# A nanobody interface with the competence protein ComEA

The starting design is a 124-residue nanobody (VHH) modelled against competence protein ComEA from Psychromonas, which it meets mainly through CDR3. Nothing here was measured; all structures and outcomes are computational predictions.

Target sequence: MLKIFTYRLLLVASLFLLSTSTQVLATEKVLDVNSAIEVSEKININQAGAKELAAIKGIGTKKAQAIIEYRETNGDFVSVEELVKVKGIGKGTLKKIAPFISL

Starting design: QVQLVESGGGLVQAGGSLTLSCVASGRTSSILAMGWFRQAPGKEREFVAAIRWSGGSTNYADSVKGRFTISRDDAKNTVYLQMNSLKPEETAVYYCAADQDGGRNSKQKYYDYWGQGTQVTVSS

Folding the sequences together gives this model.
Amino acid sequence: MLKIFTYRLLLVASLFLLSTSTQVLATEKVLDVNSAIEVSEKININQAGAKELAAIKGIGTKKAQAIIEYRETNGDFVSVEELVKVKGIGKGTLKKIAPFISL
Amino acid sequence: QVQLVESGGGLVQAGGSLTLSCVASGRTSSILAMGWFRQAPGKEREFVAAIRWSGGSTNYADSVKGRFTISRDDAKNTVYLQMNSLKPEETAVYYCAADQDGGRNSKQKYYDYWGQGTQVTVSS
């Protein structure tokens, strides 16, 4: 038994872990496909909390807090368009976020 | 930081009623919403009800609307789940959960703190 063969077997085992890492890259692409088979729910602006709202590109912490405060004071939103009444949210911001939100 | 303790579980006959309590302790000023989830044997944990601390707005799973009522007592840092007209399929461990963000989210991943659960058994 060549000691070089055992090194190649360990390298093959590491390459099986790296092939598992290459298959984990393909599995990451399957996991990315699982992420990209997005159970992509739009964010419910009546149910979401500040952290979830702030994750929407174009919202952030201050606008998220303003959405929560508006909802607490005025009740649930009856339309997505009602968001323009929230401090810091105008028509431009609404247009950018509309694909990511729902009632 | 926040500790949640459920109580009020037990054995009840189908059609009966039961009230669960969940007491929050520790850094409770960080809690903006609380809710209930349940897990039946061999099933995934599912949403039951949630209440926002400020304003008191609620969210219920469709399967419990009209039979269950979530409420709160600010002075006691306690949330209640009044369960009426209980069905055998509602046998589960009921978990209290707390959220720091003020949502009423039906998705368990948005809750930061969890209790250990209380068993509810509904006999037929």

Numbering is sequential along each chain and follows no antibody scheme. In CDR3, Asp101 lies against target Gly49, Ala50 and Lys51, where a loop enters a helix, while Tyr110 hydrogen-bonds to target Glu52. From CDR2, Arg52 pairs with Glu72 on a second target helix. Each mutant is made from and compared with the baseline, the best design up to that point.

## CDR3 and the target's loop-to-helix junction

The R104M and D112R mutant is predicted to bind about as well as the starting design, which remains the baseline. Met104 keeps a backbone hydrogen bond with target Gln47 but loses arginine's links to target Asn46 and Asp76. Binder Arg52 takes these over, which may compensate. Arg112 replaces a salt bridge to target Lys51 with a like charge.

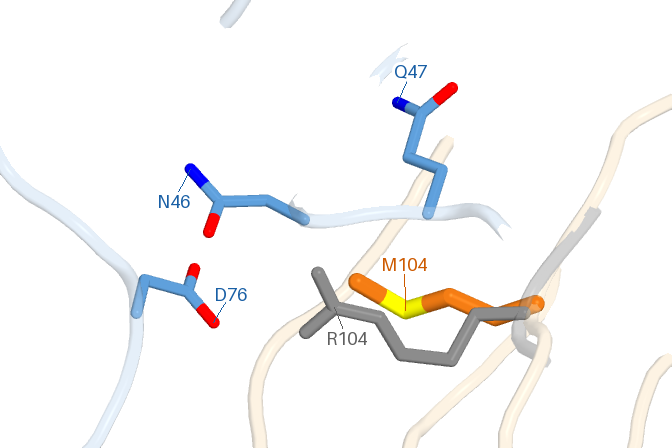
R104M beside target Asn46, Gln47 and Asp76, with the old side chain gray, the new one orange and target residues blue. Here and below, any dashes link polar atoms that lie close in one sampled model; the text goes by what most predictions agree on, which may be fewer bonds.

R52D with D101N gives a poorer predicted binder. The original residues form salt bridges with target Glu72 and Lys51, respectively. The mutant cannot be placed reliably, so the cost of reversing one charge and neutralizing the other is only inferred.

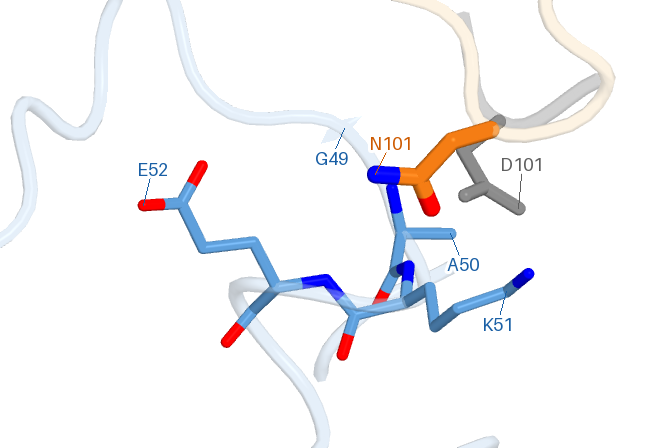
D101N, overlaid on the baseline pose, with target Gly49 to Glu52.

Together, G55A and D101G are predicted to be harmful. Gly55 in CDR2 only grazes target Glu72, so losing the well-engaged Asp101 side chain is the likelier cause, although the new arrangement is uncertain.

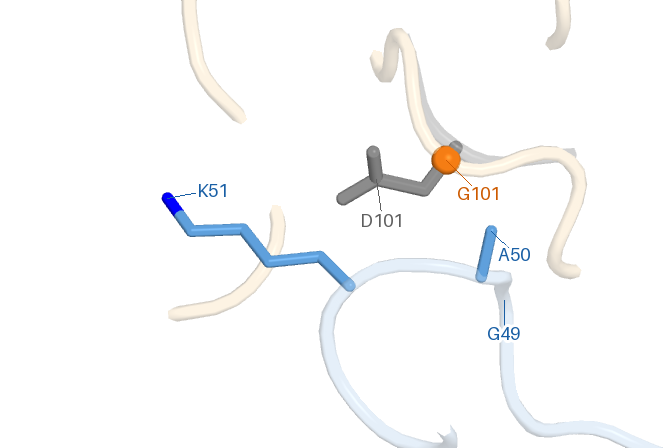
D101G with target Gly49, Ala50 and Lys51.

The mutant carrying D101I and G102L is expected to be a weaker binder. Gly102 normally hydrogen-bonds to target Arg71 through its backbone. No dependable pose emerges, but two hydrophobic side chains plausibly fit this polar site poorly.

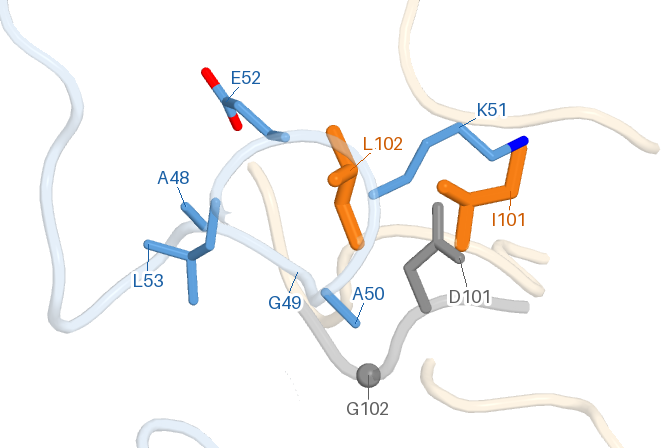
D101I and G102L, overlaid on the baseline pose, with target Ala48 to Leu53.

With G102W and G103W, the nanobody is predicted to bind worse. Its placement becomes unclear even though Asp101 is retained. Gly103 skims target Gln47, Ala48, Gly49 and Arg71, suggesting that the glycine pair occupies a space too narrow for two indole rings.

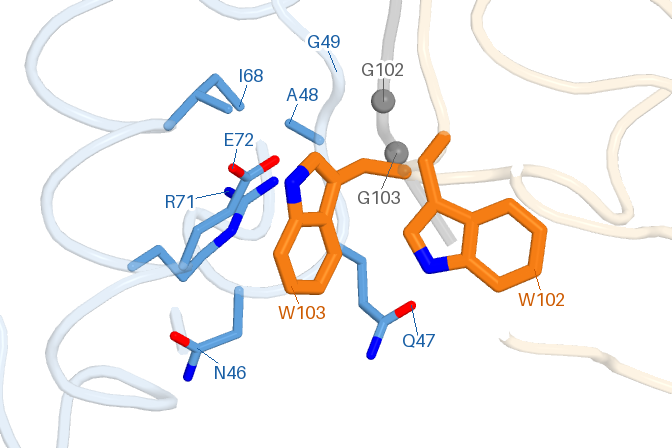
G102W and G103W with target Asn46 to Gly49, Ile68, Arg71 and Glu72.

Combining D101G and Y110D yields a poorer predicted binder. Its contacts are unresolved, but besides losing Asp101, it trades the ring resting on target Glu52 for a carboxylate that could repel that residue.

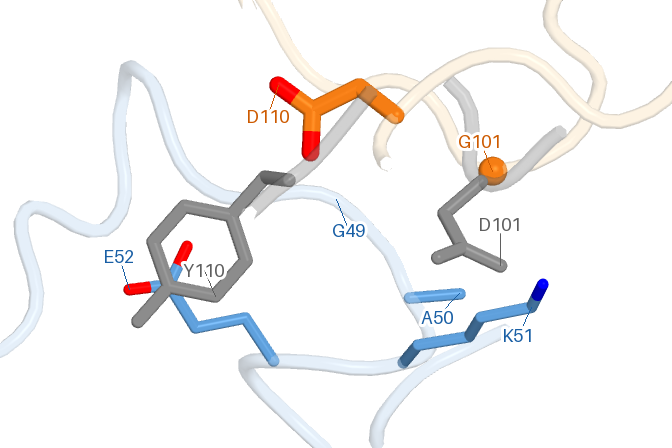
D101G and Y110D with target Gly49 to Glu52.

D101Q plus G103L is predicted to be harmful. Glutamine lacks the charge that pairs with target Lys51, and leucine may crowd the target loop, though there is no settled pose to confirm either idea. The starting design is still the baseline.

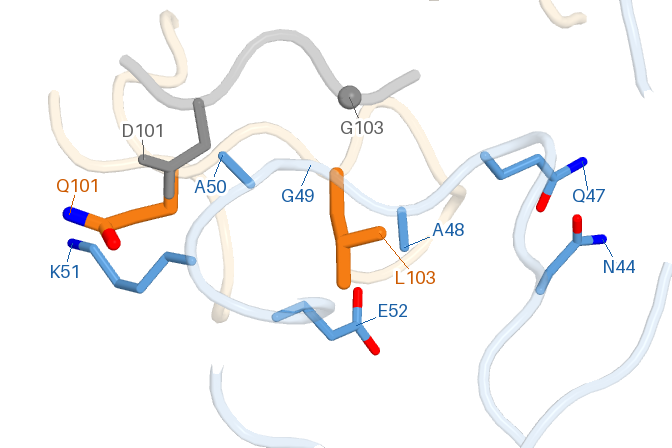
D101Q and G103L, overlaid on the baseline pose, with target Asn44 and Gln47 to Glu52.

## CDR2 and the helix around target Glu72

The R52K and K107T mutant is expected to be a stronger binder and becomes the baseline. Lys52 keeps the salt bridge to target Glu72 and, in this model, avoids the like charge of target Arg71. In CDR3, Thr107 gives up a salt bridge to target Glu41.

The nanobody also shifts: its Lys109 pairs with target Glu52 as its Asn105 lets go, and its Tyr110 settles against target Gln47 and Ala48. The gain may reflect this repositioning and cannot be assigned to either mutation alone.

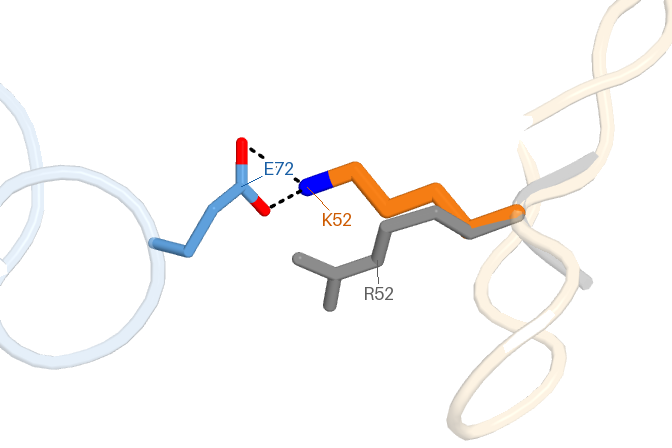
R52K with target Glu72, the previous binder overlaid on the new pose.

Adding S54R and G55R produces a better predicted binder, and both are carried forward. Neither position has a persistent contact in the preceding baseline. Arg54 now forms a salt bridge with target Glu69 and a hydrogen bond with target Thr73, whose backbone also bonds to Arg55. Long, positive side chains probably suit this acidic helix end.

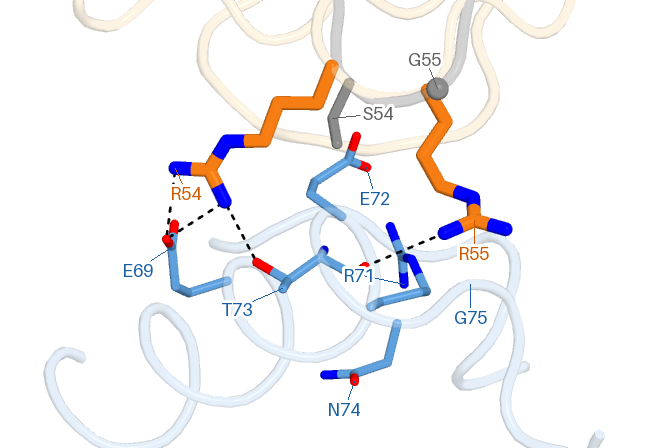
S54R and G55R with target Glu69 and Arg71 to Gly75, the previous binder overlaid on the new pose.

## CDR3 contacts from target Gln47 to Glu52

The G102F and Y110W mutant is predicted to bind far worse than the updated baseline. Larger rings may disturb the Gly102 backbone bond to target Arg71 and the fit against target Glu52, where the tyrosine hydroxyl is also lost. The modelled complex is too uncertain to distinguish these effects.

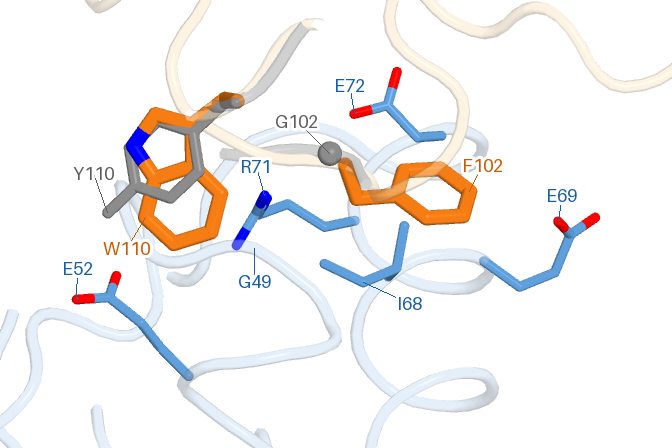
G102F and Y110W, overlaid on the baseline pose, with target residues including Glu52, Ile68 and Arg71.

D101S with G102T makes a much poorer predicted binder. In the baseline, Asp101 hydrogen-bonds to the backbone of target Ala50 and Lys51. Helix starts generally favor a negative charge, which serine lacks, and branched threonine may restrict the CDR3 backbone. No reliable pose is available to check this.

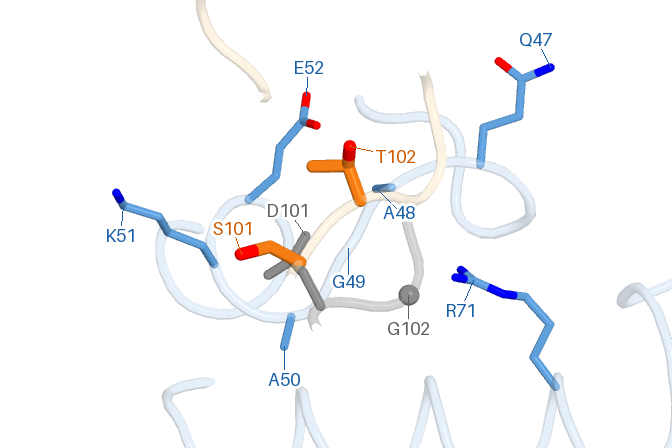
D101S and G102T with target Gln47 to Glu52 and Arg71.

The pair R54N and R104W is predicted to be harmful. In CDR2, Asn54 loses the bonds to target Glu69 and Thr73 and merely brushes target Glu72. Trp104 retains the backbone bond with target Gln47 and exchanges a second hydrogen bond for packing. Loss of arginine's reach and charge at position 54 is a plausible cause.

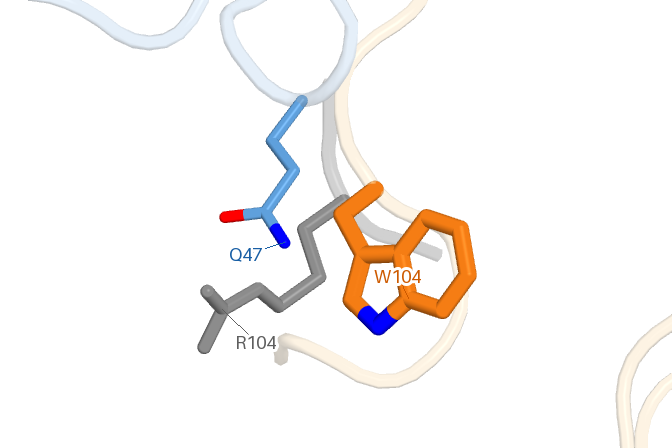
R104W with target Gln47.

A nanobody bearing D101E and D112Y is expected to be a much weaker binder. Glu101 keeps the charge and some bonds, but loses the packing on target Gly49 and one hydrogen bond to the backbone of target Ala50. Tyr112 leaves only glancing contact with target Lys51 in place of a salt bridge. Side-chain length at 101 may therefore matter, though either mutation could contribute.

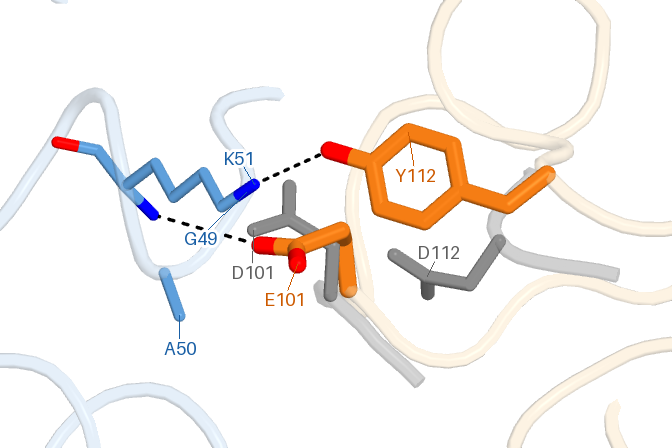
D101E and D112Y with target Gly49, Ala50 and Lys51.

D101G combined with Y110L is predicted to be very harmful. Glycine offers no side chain to the helix start, and the leucine side chain cannot hydrogen-bond to target Glu52. These losses may explain why no clear binding mode appears.

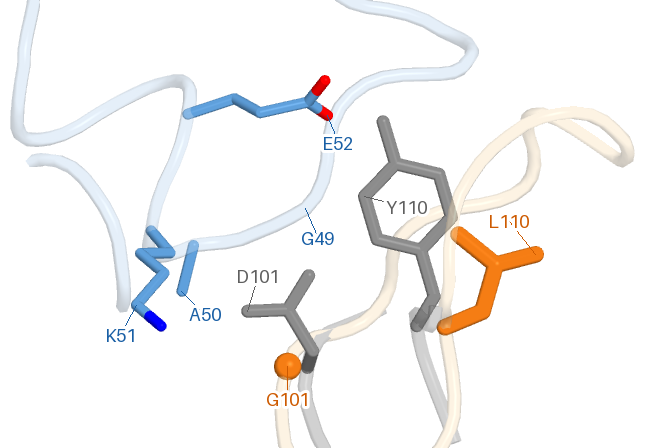
D101G and Y110L with target Gly49 to Glu52.

When D101N accompanies Y110L, the mutant is predicted to bind far worse. Its position on the target is again undefined. Preserving aspartate's size without its charge appears insufficient, at least with Tyr110 gone, and the baseline is unchanged.

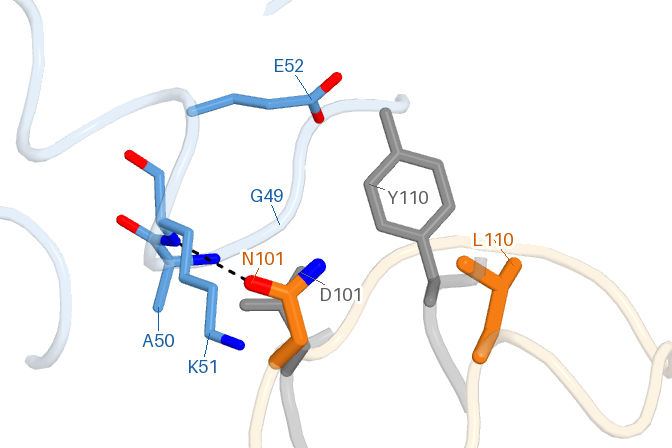
D101N and Y110L with target Gly49 to Glu52.

## CDR1 and the edges of the interface

L32Y with W53L gives a better predicted binder, which becomes the baseline. In CDR1, Leu32 scarcely reaches target Ile68, whereas Tyr32 lies against target Ile68 and Glu72 and hydrogen-bonds to target Glu69. Binder Lys52 and Arg55 also gain packing on this helix. Position 53 in CDR2 has no lasting contact before or after, so tyrosine is the likelier contributor, although it is not tested alone.

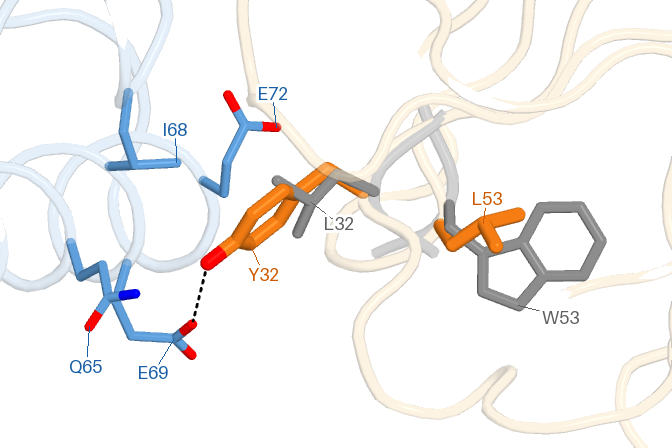
L32Y and W53L with target Gln65, Ile68, Glu69 and Glu72.

The CDR3 mutations D99N and Q108E are jointly predicted to be helpful and are retained. Neither position steadily touches the target in either form. Elsewhere, binder Lys109 regains a salt bridge with target Glu52, while target Lys51 loses its packing with binder Asp101 and its salt bridge with binder Asp112. These contacts do not readily explain the gain.

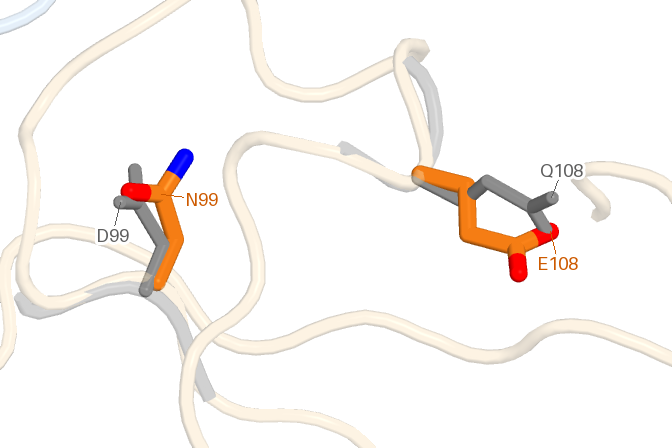
D99N and Q108E, with no target residue near enough to be drawn.

## The whole interface

The best design carries L32Y, R52K, W53L, S54R, G55R, D99N, K107T and Q108E. It is predicted to bind far better than the starting design, and its interface is modelled with confidence.

Final design: QVQLVESGGGLVQAGGSLTLSCVASGRTSSIYAMGWFRQAPGKEREFVAAIKLRRGSTNYADSVKGRFTISRDDAKNTVYLQMNSLKPEETAVYYCAANQDGGRNSTEKYYDYWGQGTQVTVSS

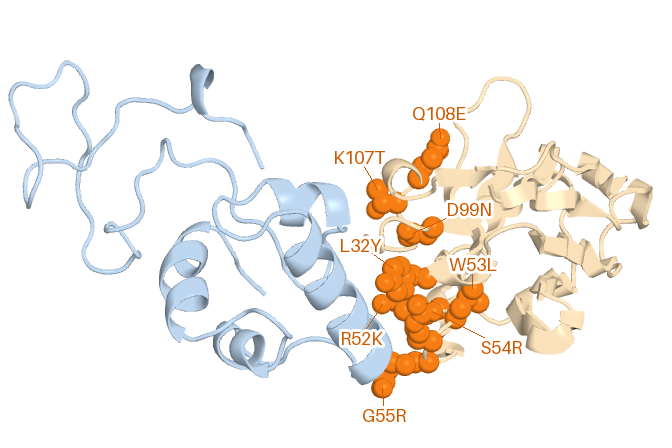
The final complex, with the target pale blue, the binder pale orange and side chains that differ from the start as orange spheres.

In CDR3, the predictions favor a short, acidic Asp101 at the helix start formed by target Ala50 and Lys51, followed by glycines at 102 and 103. Binder Tyr110 and Lys109 supply a hydrogen-bonding ring and a positive charge for target Glu52. Position 104 holds target Gln47 through its backbone with every side chain tried.

Along the target helix from Ile68 to Asn74, the predictions favor a polar aromatic at binder position 32 and long, positive side chains at 52, 54 and 55. These complement target Glu69, Glu72 and the helix end, even though binder Lys52 again lies near target Arg71 in the final model. The starting salt bridges to target Glu41 and Lys51 appear dispensable.

Because all mutations come in pairs, these preferences for individual positions remain inferences. With that limit, the predictions argue against replacing binder Asp101 or Tyr110, adding bulk at 102 or 103, placing an acid at 52, or exchanging Arg54 for a short, neutral residue.